Substitutions in a Minibinder Against Sigma-70 Region 2

The target, sigma-70 region 2 from Chitinophaga: MKRKVEQHNDKQLLRRLRTGDPNALNDAYRQYRVWLLVVATTYLTDEAEAKTLVEDFFIECWDKNLFKDVRVPLRTFLFKTLTERCKKQGIQINMYP

The starting design, an 87-residue minibinder: PPLSPSERREEIRERFREIPEEHRDDDEKLSPLIEAIGDGLRAAVEAGRLEEVAAELKARLNALDGLPPEFVESVSDGIEDFAAAQQ

Predicted complex (target, then binder):
């Protein structure tokens, strides 16, 4: 069930993102922000920081045209890239500064 | 004149902030839940109980009434993805 619907939506959305459509950016944010916020909040202790990180992540993907070279499903790209940023910026879950 | 790069980024940020405002009541109810889930998952990793706690959190989430179905699905996916990434 979830697999076929998500894959179809992701492909269409990624095509639009590659064309530089700012409405596609808003659609991707609307669709994925809650899911990514859960992920970011797990790595960061401050929810306000997590919200800002998710916003900045989408803006950076747009500014650097990162969607153009994505070769995996959009969901996979978003999760993997956001997680890398959380680890670089935040403290690993087992270690607090 | 056309917007500078920094002005374009701010325009995008303003659009992003409008999306939660369109669903203001839902976000006010849902933000504490998201925070509690994140705290729970983090504590579960530290205790070595991630799979058990992730399953429990998903079950409790699905048992709650009055939540938007898209929110429940998104949060459940986040829990699953976080747990898988810790393996």
């Amino acid at each position: 069930m979830k697999r076929k619907v998500e894959q179809h939506n992701d492909k269409q959305l990624l095509r639009r993102l590659r064309t530089g459509d700012p409405n596609a950016l808003n659609d991707a944010y609307r669709q994925y922000r809650v899911w990514l916020l859960v992920v970011a909040t797990t790595y960061l202790t401050d929810e306000a920081e997590a919200k800002t990180l998710v916003e900045d992540f989408f803006i950076e993907c747009w500014d650097k045209n990162l969607f153009k070279d994505v070769r995996v499903p959009l969901r996979t790209f978003l999760f993997k890239t956001l997680t890398e940023r959380c680890k670089k910026q935040g403290i690993q879950i087992n270690m607090y500064p | 004149p056309p917007l500078s790069p920094s002005e374009r980024r701010e325009e995008i940020r303003e659009r992003f902030r409008e999306i939660p405002e369109e669903h203001r009541d839902d976000d006010e109810k849902l933000s504490p839940l998201i925070e509690a889930i994140g705290d729970g998952l983090r504590a579960a990793v530290e205790a070595g109980r991630l799979e058990e706690v992730a399953a429990e959190l998903k079950a409790r989430l699905n048992a709650l009434d009055g939540l938007p179905p898209e929110f429940v699905e998104s949060v459940s996916d986040g829990i699953e993805d976080f747990a898988a990434a810790q393996q």

The site was almost entirely helical. Binder helix 1 lay against target Leu25, Tyr29, Ile59 and Trp62, a nonpolar surface bordered by the acidic Glu55, Asp56 and Asp63. Binder helices 2 and 4 covered target Val34, Trp35, Val38, Thr42 and Phe79, with the target's basic Arg33 and Arg75 also in reach.

All structures, and all effects on binding, were computed rather than measured. Each trial made one substitution in the best binder so far, called the parent, and was compared with it.

1. G38D placed an acid in binder helix 2, where Gly38 had only grazed target Thr41 and Thr42. The variant was predicted to associate with the target far less readily than the parent and was discarded. The complex could not be modelled with confidence, so the new contacts were unknown. Glycine has no side chain, and there was possibly too little room, or too little water, for a carboxylate here.

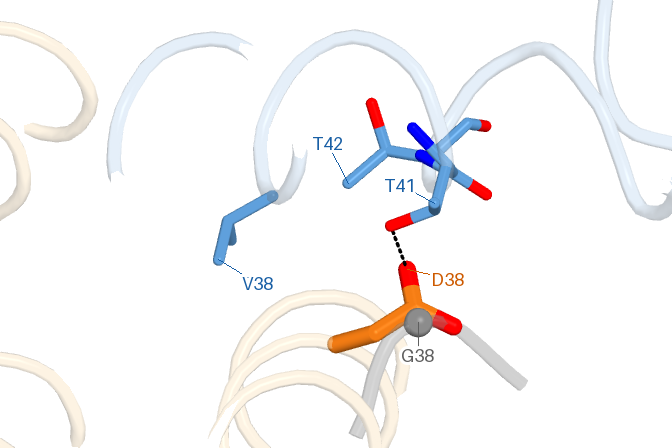
The G38D substitution with target Val38, Thr41 and Thr42, showing the old residue in gray, the new side chain in orange and the target's residues in blue. Here and below, any dashes link polar atoms that lie close in one sampled model; a bond that most other predictions lack is treated as absent in the text.

2. D81T changed Asp81 in binder helix 4, which had hydrogen-bonded to target Trp35, formed a salt bridge with Arg75 and rested against Trp35 and Phe79. Under D81T, predicted affinity went down, and the parent was retained. Threonine still touched both aromatic rings but made neither polar interaction, suggesting that packing alone was not enough at this position.

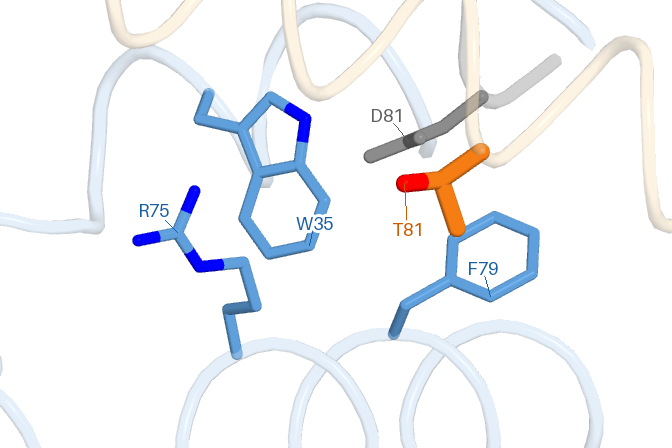
The D81T substitution with target Trp35, Arg75 and Phe79.

3. E73R reversed a charge in binder helix 4, where Glu73 had sat near the similarly charged target Glu6. With E73R in place, predicted binding was about the same as for the parent, which was kept. The arginine lay against target Lys2, while binder Arg13 and Arg42 each lost a polar contact. The reversal may simply have exchanged one like-charged neighbor for another.

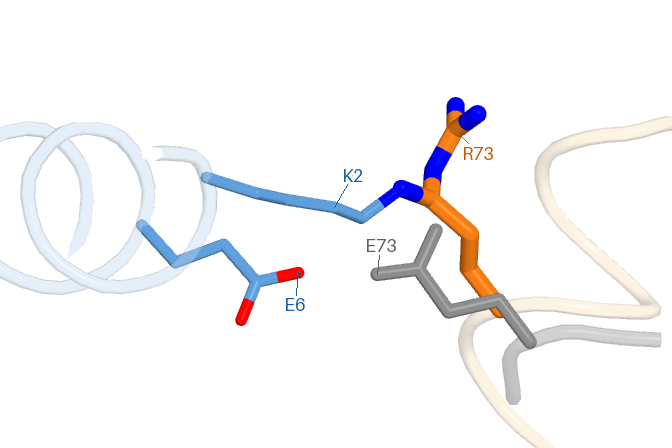
The E73R substitution with target Lys2 and Glu6.

4. F82L removed an aromatic ring from binder helix 4, where Phe82 had rested on target Thr42 and Tyr43. This substitution was computed to disfavor binding and was not carried forward. Leucine met target Phe79 instead of those two residues. The larger, flatter ring probably covered a surface that leucine could not.

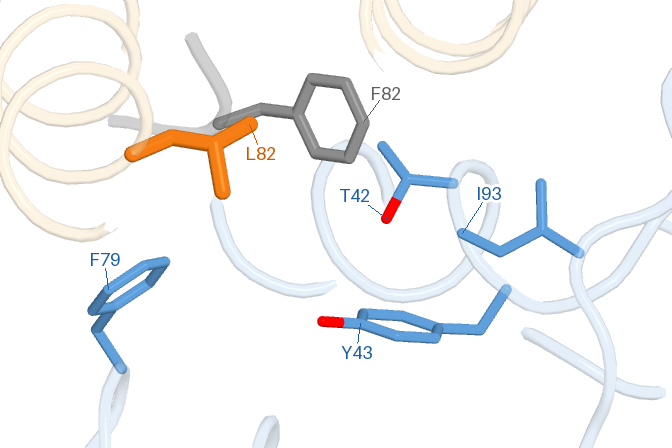
The F82L substitution with target Thr42, Tyr43, Phe79 and Ile93.

5. R9K exchanged basic residues in binder helix 1, where Arg9 had lain along target Ile59 and formed a salt bridge with Asp63. The variant brought no predicted gain or loss, so the parent stood. Lysine touched target Trp62 and Asp63 and hydrogen-bonded to their backbones. Binder Arg13 also moved toward that pair, giving up its salt bridges, and the new contacts apparently offset the lost ones.

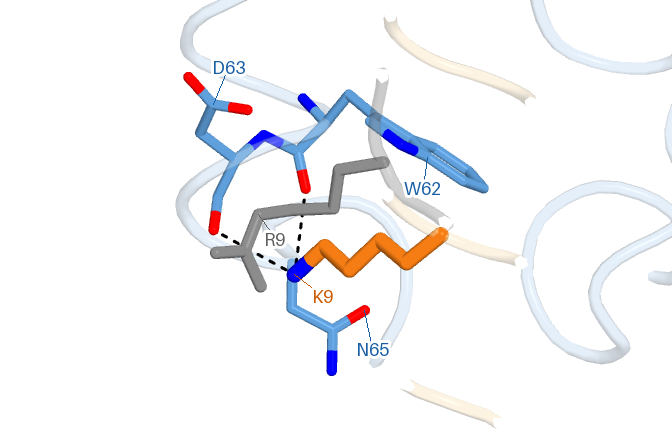
The R9K substitution with target Trp62, Asp63 and Asn65, with the parent overlaid on the new pose.

6. R13N shortened and neutralized Arg13 in binder helix 1, which had paired with target Glu55 and Asp56 and leaned on Ile59. The variant was predicted to associate less readily than the parent and was set aside. Asparagine scarcely reached target Ile59 and engaged neither acid. Losing the salt bridges probably mattered here because the compensating contacts seen with R9K were absent.

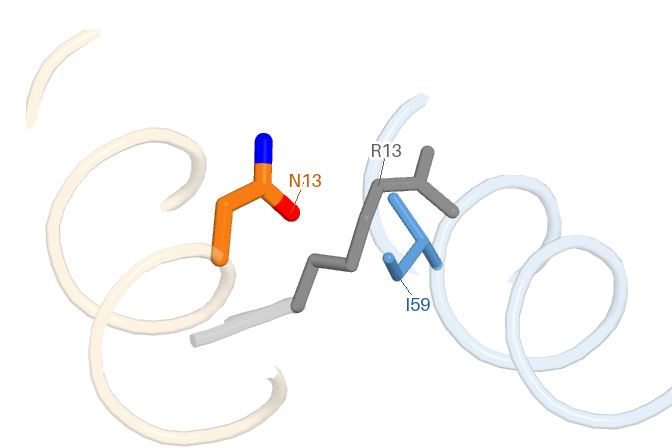
The R13N substitution with target Ile59, with the parent overlaid on the new pose.

7. F16L reduced the size of Phe16 in binder helix 1, which had contacted target Leu25, Tyr29, Glu55 and Phe58. Under F16L, predicted affinity went up sharply, and the variant became the parent. Leucine settled against target Tyr29. Binder Arg15 gained a hydrogen bond to the backbone of target Pro22, and binder Ile19 reached target Asn26. The smaller side chain may have let the helix seat better, since its own reduced contacts did not explain the gain.

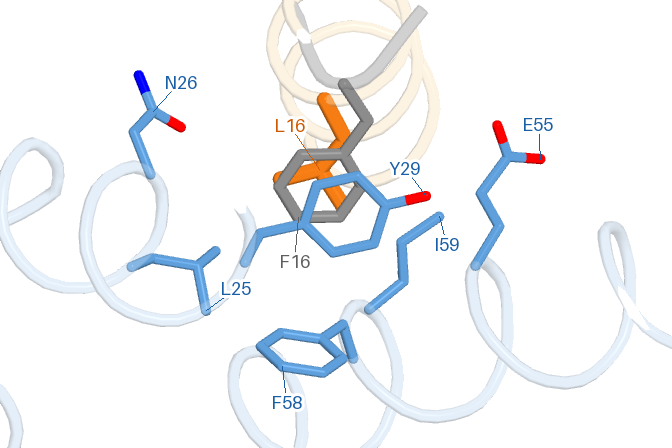
The F16L substitution with target Leu25, Asn26, Tyr29, Glu55, Phe58 and Ile59.

8. P20L replaced Pro20 in binder helix 1, which in the new parent had only brushed target Tyr29 and Arg33. With P20L in place, predicted binding was far weaker than for the parent, and proline stayed. Leucine reached target Tyr29, Lys51 and Glu55, but binder Arg13 lost its salt bridge to Glu55 and binder Arg15 its bond to target Pro22. The added bulk, or the loss of proline's backbone constraint, may have unsettled the helix.

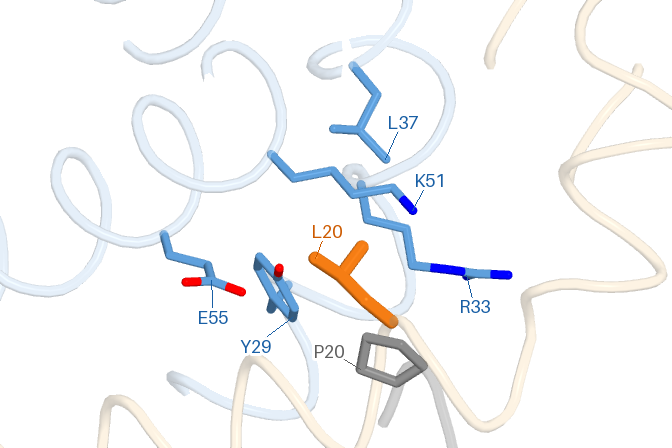
The P20L substitution with target Tyr29, Arg33, Leu37, Lys51 and Glu55.

9. I19M altered Ile19 in binder helix 1, which had nestled among target Asn26, Tyr29 and Arg30. The substitution was predicted to disfavor binding and was rejected. Methionine kept only the Arg30 contact, and binder Glu22 lost its salt bridge to that residue. Branched isoleucine probably fitted this patch better than a longer, more flexible chain.

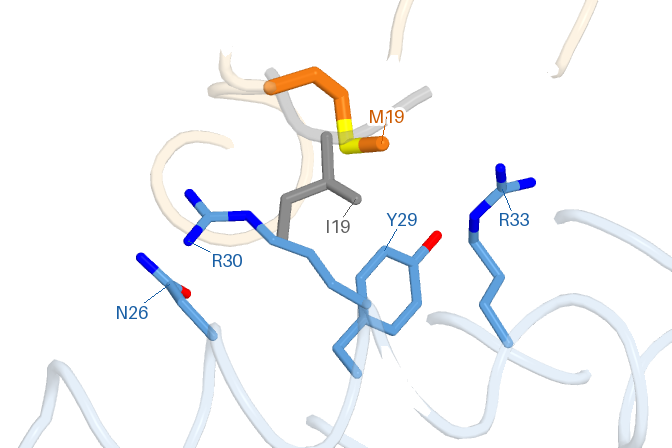
The I19M substitution with target Asn26, Tyr29, Arg30 and Arg33.

10. R9H put an imidazole ring in place of binder Arg9, the helix 1 partner of target Ile59 and Asp63. The variant was dropped, as it was predicted to bind far worse. Histidine still touched Ile59 but offered Asp63 a hydrogen bond instead of a salt bridge. Being shorter and mostly uncharged, it likely lacked the reach and charge shared by arginine and lysine.

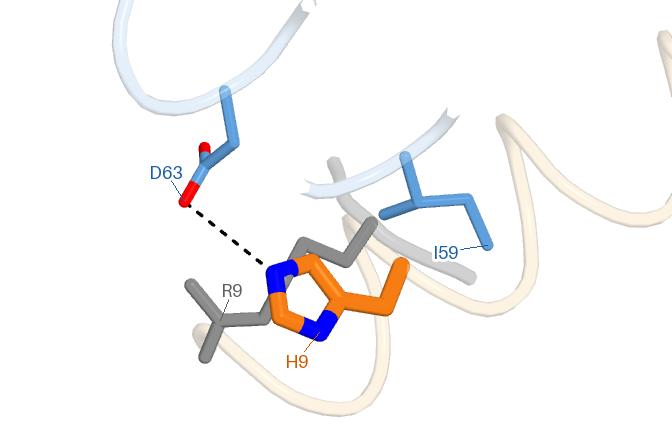
The R9H substitution with target Ile59 and Asp63.

11. R9W replaced the same binder arginine, beside target Ile59 and Asp63, with a large aromatic residue. The variant was predicted to associate far less readily than the parent and was discarded. Tryptophan lay against target Asp56 and Ile59 and made no contact with Asp63. Extra nonpolar surface seemed a poor substitute for positive charge along this acidic edge.

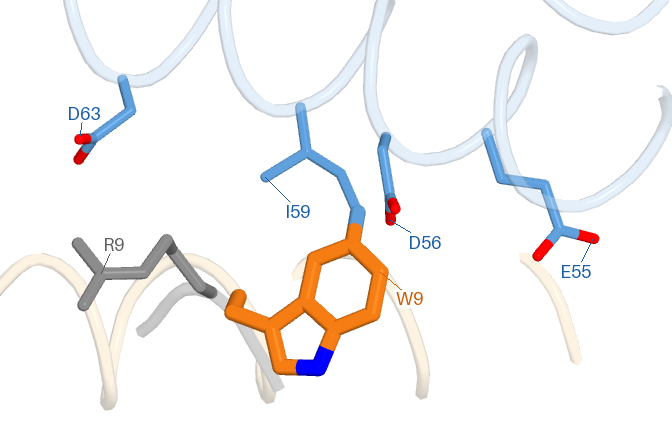
The R9W substitution with target Glu55, Asp56, Ile59 and Asp63.

12. D27Y changed Asp27 in binder helix 2, which had formed a salt bridge with target Arg33. Under D27Y, predicted affinity went up, and this variant, which also carried F16L, became the parent. Tyrosine lay against both Arg33 and Val34 of the target. An aromatic ring can cover an arginine side chain and an adjacent nonpolar residue, and that packing was probably worth more than the ion pair it replaced.

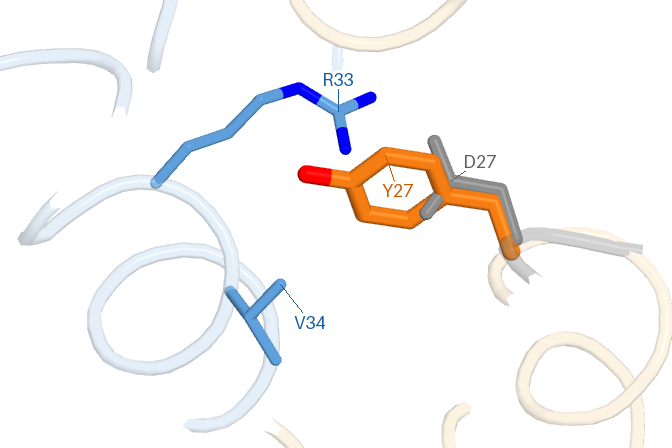
The D27Y substitution with target Arg33 and Val34.

13. D81E lengthened binder Asp81, in helix 4, by one methylene group. Aspartate had bonded to target Trp35 and Arg75 and touched Phe79. With D81E in place, predicted binding was weaker than for the parent, which was retained. Glutamate preserved the salt bridge and the Phe79 contact but lost the hydrogen bond to Trp35, and binder Ser74 parted from target Val34 and Trp35. Threonine had lost the same bond, suggesting that aspartate's geometry mattered beyond its charge.

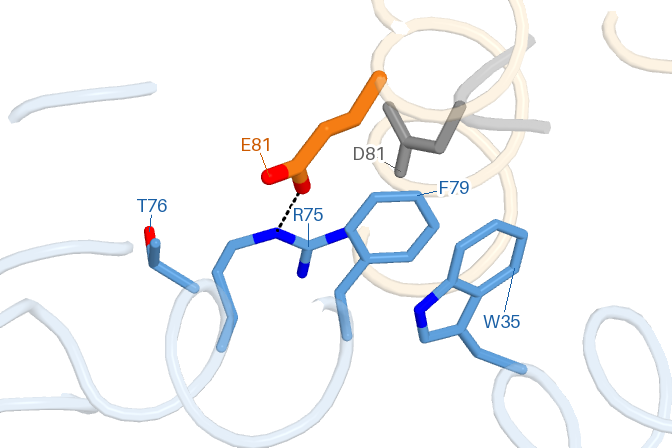
The D81E substitution with target Trp35, Arg75, Thr76 and Phe79.

14. H23Q altered His23, a binder loop residue with no consistent target contact. The substitution was computed to disfavor binding strongly and was not kept. Glutamine only skimmed target Arg30 and Arg33, which did little to explain so large an effect. Contacts shifted along helix 1, however, with binder Ile19 leaving target Asn26 and Tyr29, so histidine may have helped to position that helix.

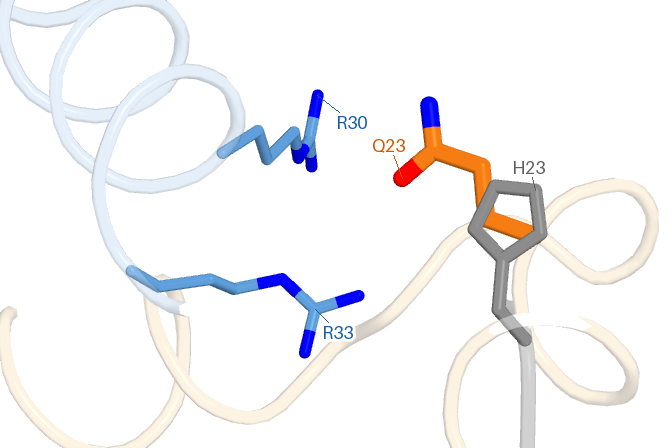
The H23Q substitution with target Arg30 and Arg33.

15. R13Y put an aromatic residue in place of binder Arg13, in helix 1, which had bridged target Glu55 and Asp56 and rested on Ile59. The variant was dropped, with predicted binding far worse than the parent's. Tyrosine kept only the Ile59 contact, and binder Arg15 lost its bond to target Pro22. New contacts elsewhere, including a salt bridge from binder Glu80 to target Arg3, apparently could not make up for the lost pairing with both acids.

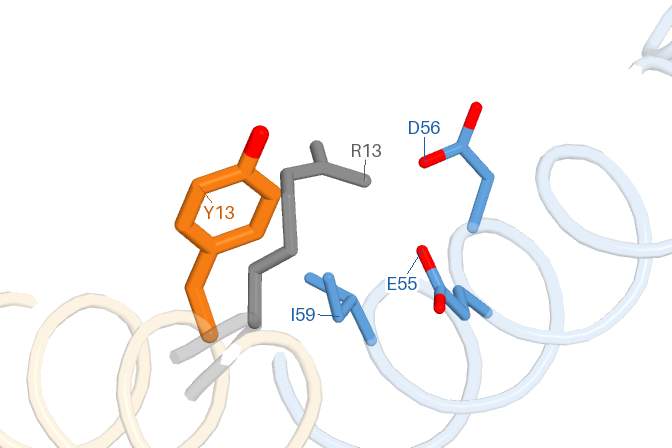
The R13Y substitution with target Glu55, Asp56 and Ile59.

16. R13N was made again, now in the parent carrying F16L and D27Y, where binder Arg13 still engaged target Glu55, Asp56 and Ile59. The variant was predicted to associate far less readily than the parent and was rejected. Asparagine again made only glancing contact with Ile59, and this time binder Arg9 also lost its salt bridge to target Asp63. That wider loss of charge pairing may explain the heavier penalty.

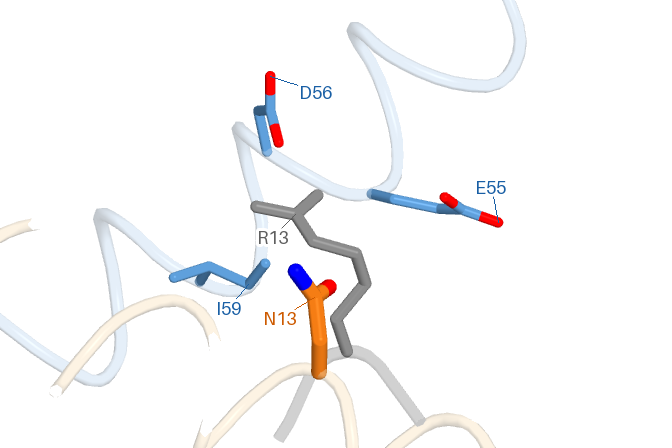
The R13N substitution with target Glu55, Asp56 and Ile59.

The best design overall carried F16L and D27Y. It was predicted to bind far better than the starting design, and its interface was modelled with confidence.

Its sequence: PPLSPSERREEIRERLREIPEEHRDDYEKLSPLIEAIGDGLRAAVEAGRLEEVAAELKARLNALDGLPPEFVESVSDGIEDFAAAQQ

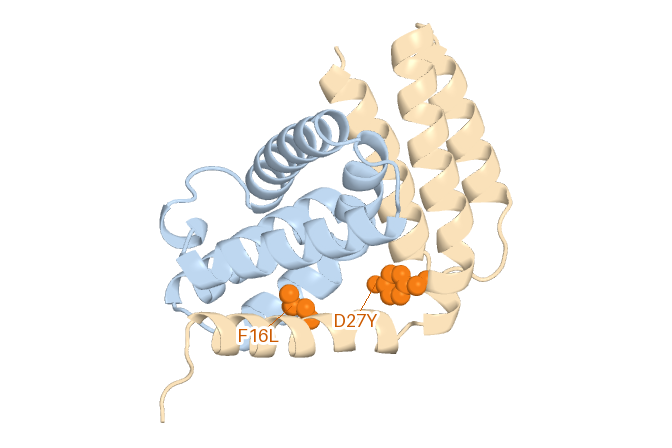
The whole final complex, with the target in pale blue, the binder in pale orange and the side chains introduced by F16L and D27Y as orange spheres.

On binder helix 1, the predictions favored long, positively charged side chains facing target Glu55, Asp56 and Asp63: arginine at position 13, and arginine or lysine at position 9. Beside target Tyr29 they favored compact nonpolar residues, with leucine preferred to phenylalanine at binder position 16, isoleucine to methionine at 19, and proline to leucine at 20.

On binder helix 2, they favored tyrosine at position 27, covering target Arg33 and Val34. On helix 4, they favored aspartate at 81, able to engage target Trp35 and Arg75 together, and phenylalanine at 82, against target Thr42 and Tyr43. Reversing the charge at binder position 73 made little predicted difference.

The predictions argued against uncharged replacements at binder positions 9 and 13, aspartate in place of binder Gly38, and glutamine in place of binder His23, even though those last two residues had little contact with the target. Overall, they favored side chains whose size and charge suited the local surface while leaving neighboring salt bridges and packing largely in place.